A binder for this site on the target, a peptidase, faces a mixed chemical problem. Helices expose leucine and methionine side chains, a neighboring loop offers phenylalanine, proline and bare backbone, and charged residues lie close by. Covering the greasy parts releases water, but any polar group buried along the way needs a new partner.

The target sequence is: MIESIQHKGLKLLWEKDNSSKIPATQILKIKMILTLLDSAINVEDMNFPGSGLHPLRGDLAGFWSVKVNGNYRLIFRFENENAFDVDYIDYH

The binder is a nanobody, which starts as: ELQLVESGGGLVQAGGSLTVSCAASGRPISDYNLAWSRQAPGKERELVAGIFPEDLTAYADTVKGRFTISRDNAKNTLYLQMNSLKPEDTAMYYCAAVGANRPMSLRRLDYWGQGTQVTVSG

In silico complex, binder last:
């Protein structure tokens, strides 16, 4: 289950179905990724086609990353069947 | 219960095109997240394409721009159009499914076909 979301635009989208802070071309894919993340029981459940699922290093150590589109990523911590600190970043 | 049967595999020359099909029965495919996977000889099975409700599609980087996943809910059939085929696309191709709103990953796909062989020569 998703237990916490850091990104204000993702939080509005997930909790209120309010997409005003999310680029229009990414809304459907972000909603799909959040739905899969909420149903995941382990992190490998996020390895959908083209997801690029991988752990992050450095300042983002402890996070996992999946592709949204181009350079944008949805990142999260995952413990005990729950996702934490879900965020949406531009990542190179 | 959902049953999946692939067809349309064959031998094709590099640069060619081929469409494989997956006929479903027992349940409507509109209730599922649907995927194509493939397994080349001596390699692990990999997901190559997925289709979700509202026809959102996702592709592995190795096939993006060359392969197109689609479905026809009225015919209860999933398709994979493969263009610009390369020898490394040679594999057994499987269709697979899991209930909508559930993870689309190799470990979570509940229903699998028996596969159709695609061989790309040259």
């Amino acid at each position: 289950m998703i237990e916490s979301i850091q990104h204000k635009g993702l939080k509005l989208l997930w909790e209120k179905d309010n997409s005003s802070k999310i680029p229009a071309t990414q809304i459907l894919k972000i909603k799909m990724i959040l739905t899969l993340l909420d149903s995941a029981i382990n992190v490998e459940d996020m390895n959908f086609p083209g997801s690029g699922l991988h752990p992050l290093r450095g300042d983002l150590a402890g996070f996992w990353s999946v592709k949204v589109n181009g350079n944008y990523r949805l990142i999260f911590r995952f413990e005990n069947e729950n996702a934490f600190d879900v965020d949406y970043i531009d990542y190179h | 219960e959902l049953q999946l049967v692939e067809s349309g595999g064959g031998l094709v020359q590099a640069g060619g095109s081929l469409t494989v099909s997956c006929a479903a029965s027992g349940r409507p495919i509109s209730d599922y997240n649907l995927a194509w996977s493939r397994q080349a000889p001596g390699k692990e099975r990999e997901l190559v394409a997925g289709i979700f409700p509202e026809d959102l599609t996702a592709y592995a980087d190795t096939v993006k721009g060359r392969f197109t996943i689609s479905r026809d809910n009225a015919k209860n059939t999933l398709y994979l159009q493969m263009n610009s085929l390369k020898p490394e696309d040679t594999a057994m191709y499987y269709c697979a499914a899991v209930g909508a709103n559930r993870p689309m990953s190799l470990r979570r796909l509940d229903y699998w076909g028996q596969g159709t062989q695609v061989t790309v020569s040259g």

Residues are numbered sequentially along each chain, not by an antibody scheme, and the CDRs are the nanobody's variable loops. Every structure and binding effect here is inferred by computation, not measured. Each mutant is built on the running best, initially the starting design, and compared with it.

What does L56F+M104F, in CDR2 and CDR3, do to the starting design? It is predicted to weaken binding greatly, so neither mutation is kept. Binder Leu56 rests against target Leu28, Lys29 and Met32, while binder Met104 lies on target Pro49. The mutant cannot be placed reliably on the target. A rigid aromatic ring may be too bulky at either spot, though the pair does not reveal which.

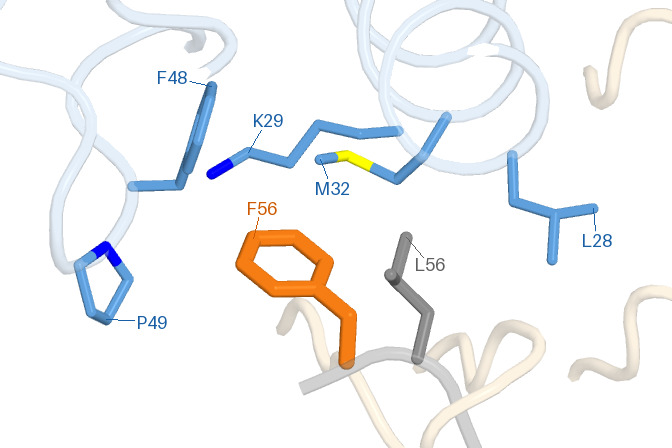
L56F is shown with target Leu28, Lys29, Met32, Phe48 and Pro49, the old side chain in gray, the new in orange and target residues in blue. These views use one predicted model apiece and draw its polar contacts as dashes; the description keeps to bonds found in a majority of the models.

How does the CDR2 pair F52E+E54D fare? Predicted binding weakens sharply, and the starting design stands. Binder Phe52 covers target Met32 and Leu36, whereas binder Glu54 only grazes target Leu28. No dependable arrangement emerges for the mutant. The likelier cause is F52E, since a carboxylate gives up water at a high price when it faces nonpolar side chains.

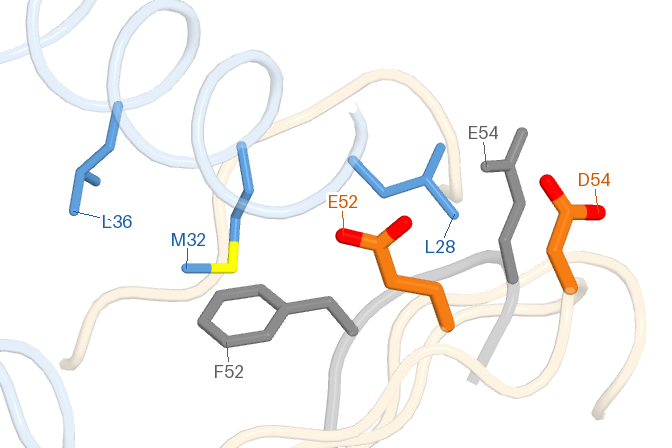
F52E+E54D appears beside target Leu28, Met32 and Leu36.

What follows from A58S+N101G, in CDR2 and CDR3? This mutant is predicted to strengthen binding and becomes the running best. Binder Ala58 hardly reaches target Pro49, but the serine hydroxyl forms a hydrogen bond to that residue's backbone. Binder Gly101 gives up the asparagine's contact with target Thr35 while keeping the main-chain hydrogen bond to target Ser39. The added bond or glycine's flexibility could account for the gain, and neither is tested alone.

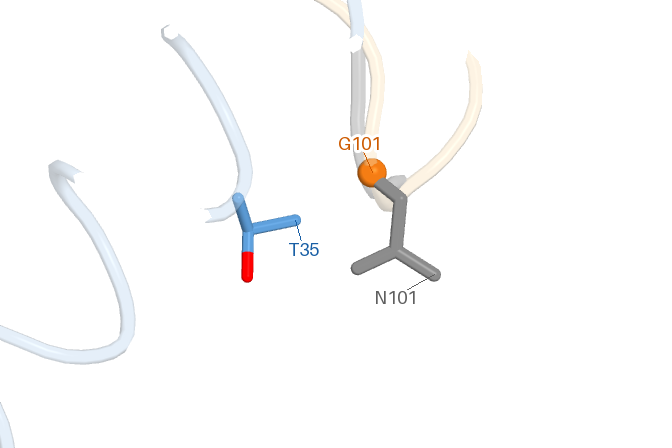
N101G is drawn next to target Thr35.

What happens with N33I+S58A, in CDR1 and CDR2? A large weakening of binding is predicted, and the running best is unchanged. Binder Asn33 has only a glancing contact with target Leu36, and returning binder position 58 to alanine removes the hydroxyl that bonds to target Pro49. The mutant's placement is uncertain. Because the starting design forms an interface with Ala58, the isoleucine probably shares the blame.

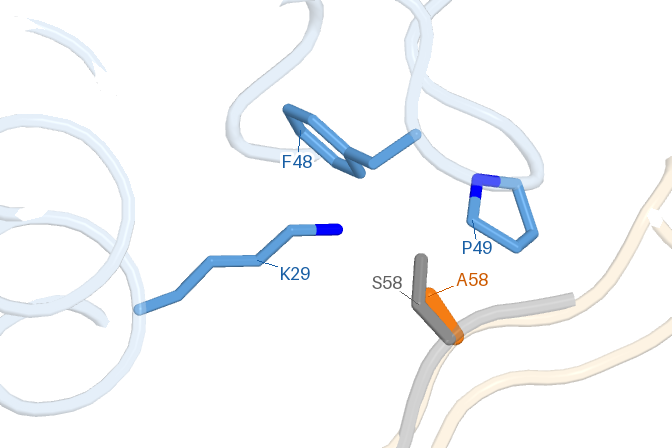
S58A is laid onto the earlier design's pose, with target Lys29, Phe48 and Pro49.

Does L56G+R108Q, in CDR2 and CDR3, help or hurt? It is expected to weaken binding severely and is dropped. In the running best, binder Leu56 contacts target Lys29 and Met32, while binder Arg108 lies along target Ile41 and forms a salt bridge with target Asp45. The mutant yields no trustworthy complex. Glycine has no side chain to bury and glutamine no charge to pair, so both may contribute.

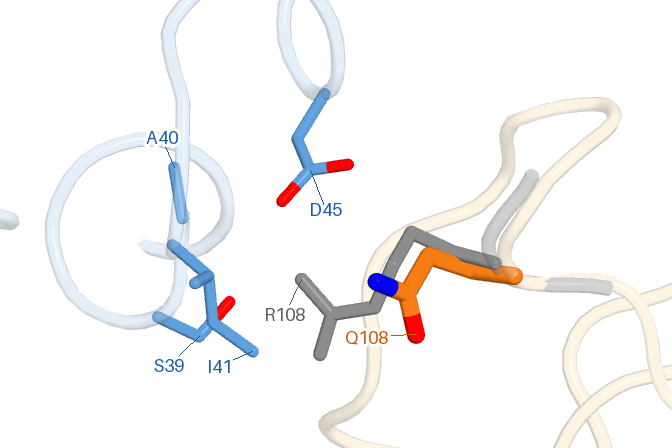
R108Q is shown among target Ser39, Ala40, Ile41 and Asp45.

How does Y59L+R108H, in the same two loops, compare? Modelled binding is far weaker, so the running best holds. Binder Tyr59 makes a hydrogen bond with target Gly50, main chain to main chain, which leucine could in principle preserve. Histidine, however, is shorter than arginine and mostly neutral, making it a poor substitute opposite target Asp45. With no reliable structure for the mutant, that explanation remains an inference.

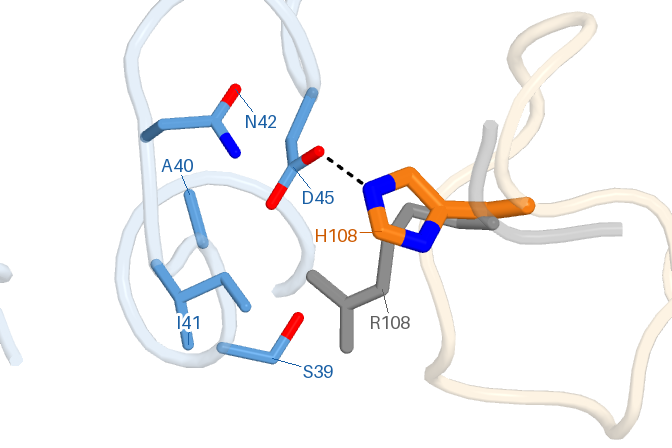
R108H appears with target Ser39, Ala40, Ile41, Asn42 and Asp45.

What is the effect of N33I+E54L, in CDR1 and CDR2? The pair is predicted to weaken binding by a wide margin and is not retained. Binder Ile33 loses the asparagine's faint contact with target Leu36, while binder Leu54 settles against target Leu28, which the glutamate only brushes. These contacts do not explain the loss. N33I recurs from an earlier weakened mutant, which casts suspicion on it without isolating it.

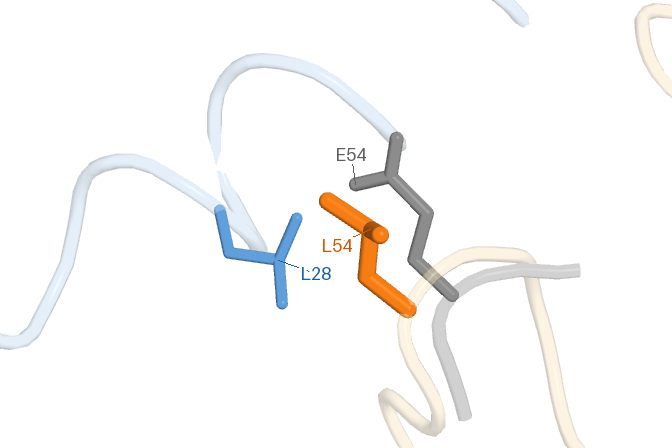
E54L is drawn beside target Leu28.

Where does S58W+R108M, in CDR2 and CDR3, lead? It leads to much weaker predicted binding, and both mutations are discarded. Binder Ser58 and Arg108 supply polar links to the target's Pro49 backbone and Asp45 side chain, respectively. The mutant finds no convincing position. Tryptophan may crowd the target loop, and methionine imitates arginine's nonpolar stem without its charged tip.

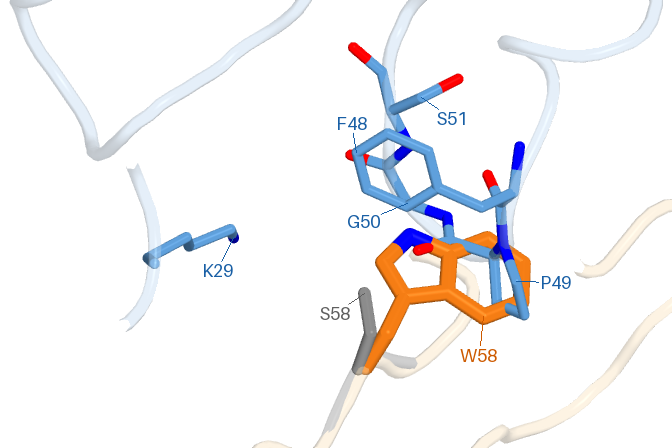
S58W is overlaid on the earlier design's pose, near target Lys29, Phe48, Pro49, Gly50 and Ser51.

What comes of replacing two binder glycines through G50R+G101T? Binding is predicted to weaken greatly, so the glycines stay. The binder's Gly50, in CDR2, skims target Pro49, and its Gly101, in CDR3, bonds through the backbone to target Ser39. The mutant's contacts cannot be read with confidence. Arginine may lack room beside the target loop, or branched threonine may strain the CDR3 backbone.

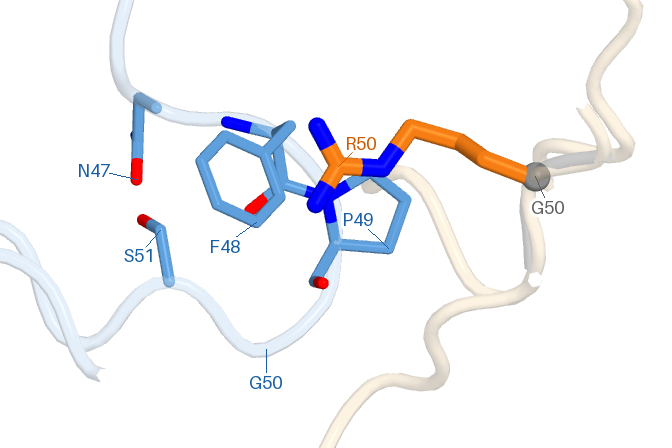
G50R is set onto the earlier design's pose, alongside the target stretch from Asn47 to Ser51.

How does the CDR2 pair E54L+L56V turn out? It is predicted to strengthen binding greatly, and both mutations join the running best. Binder Val56 contacts target Leu28 as well as Lys29 and Met32, which the leucine already reaches. Binder Leu54, like the glutamate before it, merely grazes target Leu28, and binder Ser58 gains a contact with target Phe48. The compact valine may let the loop seat more closely, although removing the charge at position 54 could also matter. Since E54L is tolerated here, N33I looks more responsible for their earlier joint result.

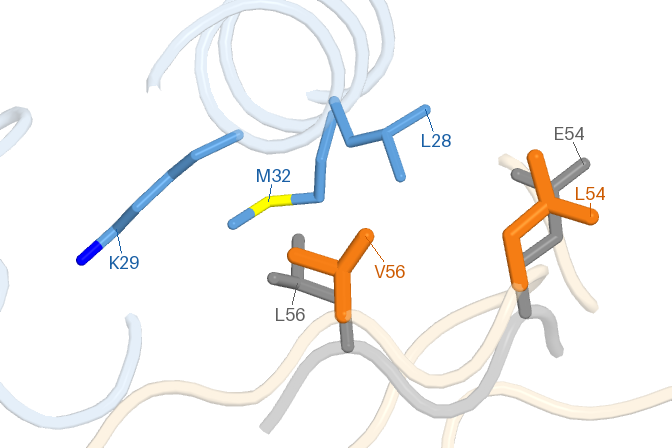
E54L+L56V is shown with target Leu28, Lys29 and Met32.

What does S58L+P103N, in CDR2 and CDR3, bring? A steep weakening of binding is expected, and the mutant is set aside. Binder Ser58 touches target Phe48 and bonds to the backbone of target Pro49, while binder Pro103 sits against target Ser39 and Asp45. No credible placement is found for the mutant. Leucine adds bulk and cannot replace the hydroxyl's bond, and losing proline may loosen CDR3.

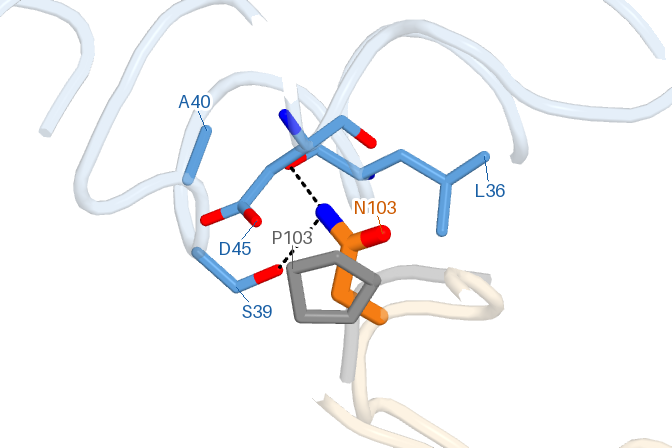
P103N is drawn among target Leu36, Ser39, Ala40 and Asp45.

What if the pairing is Y59L+P103N? This too is predicted to weaken binding, though less drastically, and it is not kept. Binder Leu59 loses the main-chain bond to target Gly50 and only brushes that residue and target Pro49. Binder Asn103 keeps the proline's contacts and adds hydrogen bonds to the backbones of target Leu36 and Asp45, so new bonds do not guarantee a net gain. The milder loss suggests that S58L contributes substantially to the preceding result.

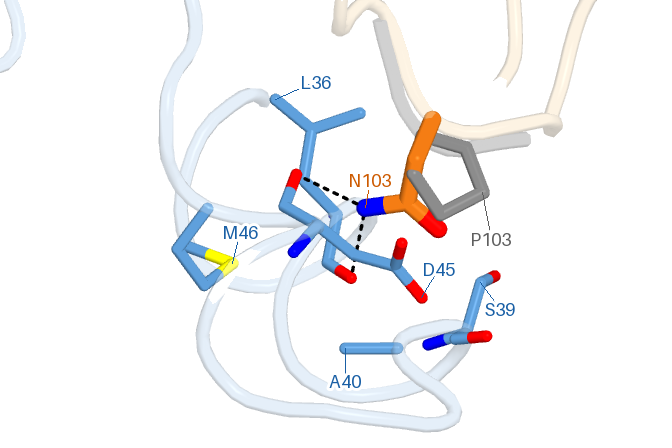
P103N appears with target Leu36, Ser39, Ala40, Asp45 and Met46.

How does the design respond to G101D+P103G, both in CDR3? Computed binding weakens, leaving the running best in place. Binder Asp101 loses the backbone hydrogen bond to target Ser39, and binder Gly103 takes up such a bond but lacks the proline's packing against target Ser39 and Asp45. Binder Met104 gains a main-chain bond with target Asp45. The loop seems to rearrange, perhaps paying for extra flexibility or for an acid near the target's own.

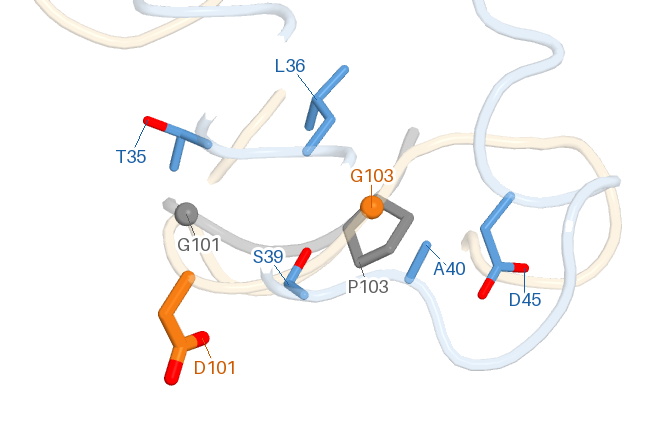
G101D+P103G is shown beside target Thr35, Leu36, Ser39, Ala40 and Asp45.

Which way does Y59F+R108I, in CDR2 and CDR3, move binding? The prediction is that it weakens sharply, so neither mutation carries forward. Binder Phe59 preserves the main-chain bond with target Gly50. Binder Ile108, by contrast, loses target Ile41 and the salt bridge, scarcely reaching target Asp45. A new contact between binder Pro103 and target Ala40 does not compensate. The missing arginine is the most plausible cause, although Y59F is not tested separately.

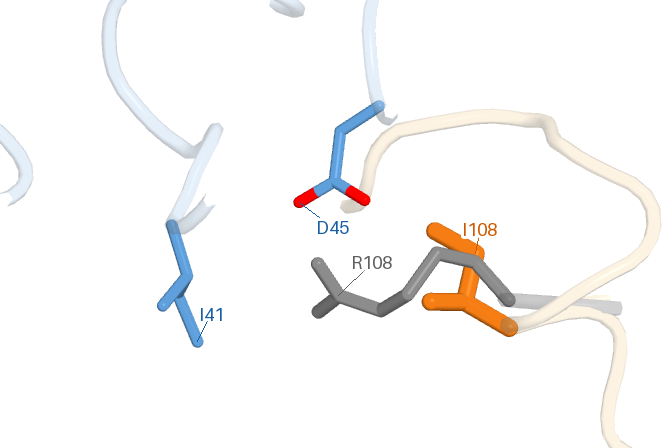
R108I is drawn with target Ile41 and Asp45.

What results from F52N+R107L, in CDR2 and CDR3? The mutant is predicted to weaken binding severely and is rejected. Binder Phe52 lies over target Met32 and Leu36, whereas binder Arg107 has no persistent contact with the target. The mutant's position is unresolved. A small polar amide probably cannot cover the patch as the ring does, though an indirect role for Arg107 remains possible.

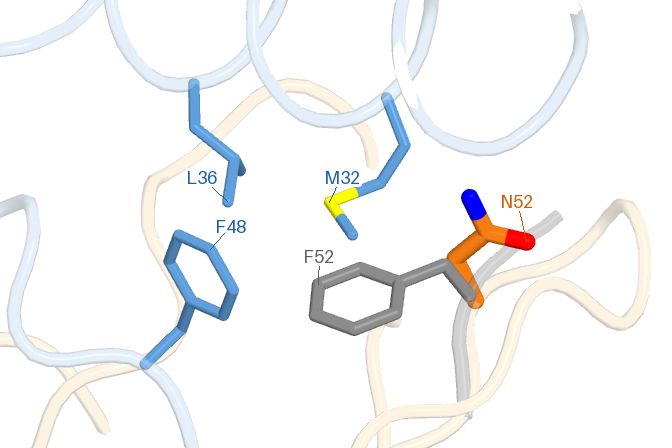
F52N is laid onto the earlier design's pose, with target Met32, Leu36 and Phe48.

How does P28T+V56I, in CDR1 and CDR2, perform? Weaker binding is predicted, and the running best stays. Binder position 28 makes no lasting target contact as either proline or threonine. Binder Ile56 keeps target Leu28 and Met32 but loses the valine's contact with target Lys29. One extra carbon may disturb a close fit, or the lost proline may alter the shape of CDR1.

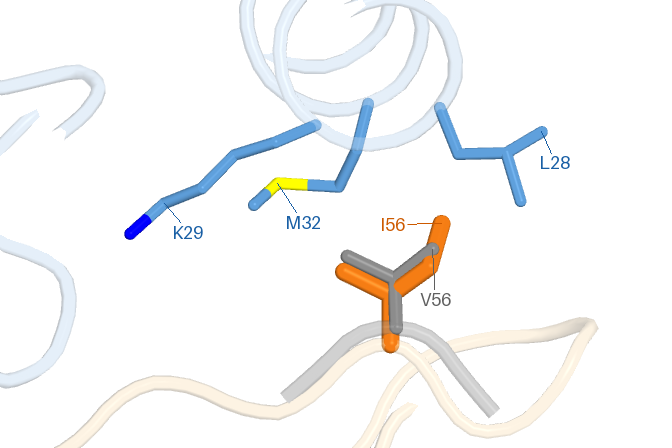
V56I appears next to target Leu28, Lys29 and Met32.

The best design overall carries E54L+L56V+A58S+N101G. Its interface is modelled with confidence, and it is predicted to bind far more strongly than the starting nanobody.

Its sequence is: ELQLVESGGGLVQAGGSLTVSCAASGRPISDYNLAWSRQAPGKERELVAGIFPLDVTSYADTVKGRFTISRDNAKNTLYLQMNSLKPEDTAMYYCAAVGAGRPMSLRRLDYWGQGTQVTVSG

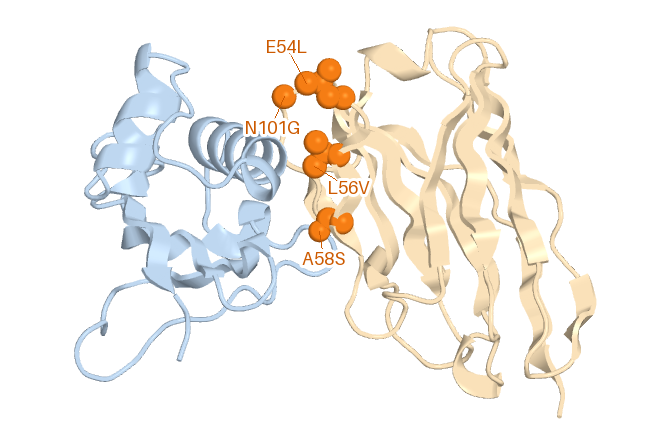
The whole final complex is shown with the target in pale blue, the binder in pale orange and the side chains that differ from the start as orange spheres.

The predictions favor a binder that covers the target's helical patch of Leu28, Lys29, Met32 and Leu36 with well-sized nonpolar groups: an aromatic ring at binder position 52 and a compact valine at 56, with leucine accepted at the peripheral position 54. Against the target loop from Phe48 to Gly50, they favor a small hydrogen-bond donor at binder position 58 and an aromatic residue at 59, where tyrosine and phenylalanine both maintain the main-chain bond. Binder Leu47 and Met104 also rest on target Pro49, and binder Asp61 pairs with target Lys67, though the framework positions 47 and 61 are untested.

In the binder's CDR3, the preferred residues are glycine at 101 and proline at 103, near target Ser39, and arginine at 108, which is long enough to lie on target Ile41 and carries the charge to meet target Asp45. Because mutations come in pairs, each single preference is an inference. On that footing, the predictions disfavor polar replacements for binder Phe52, uncharged replacements for Arg108, bulky residues at binder positions 50 and 58, isoleucine at 33, and either glycine or a side chain larger than valine at 56.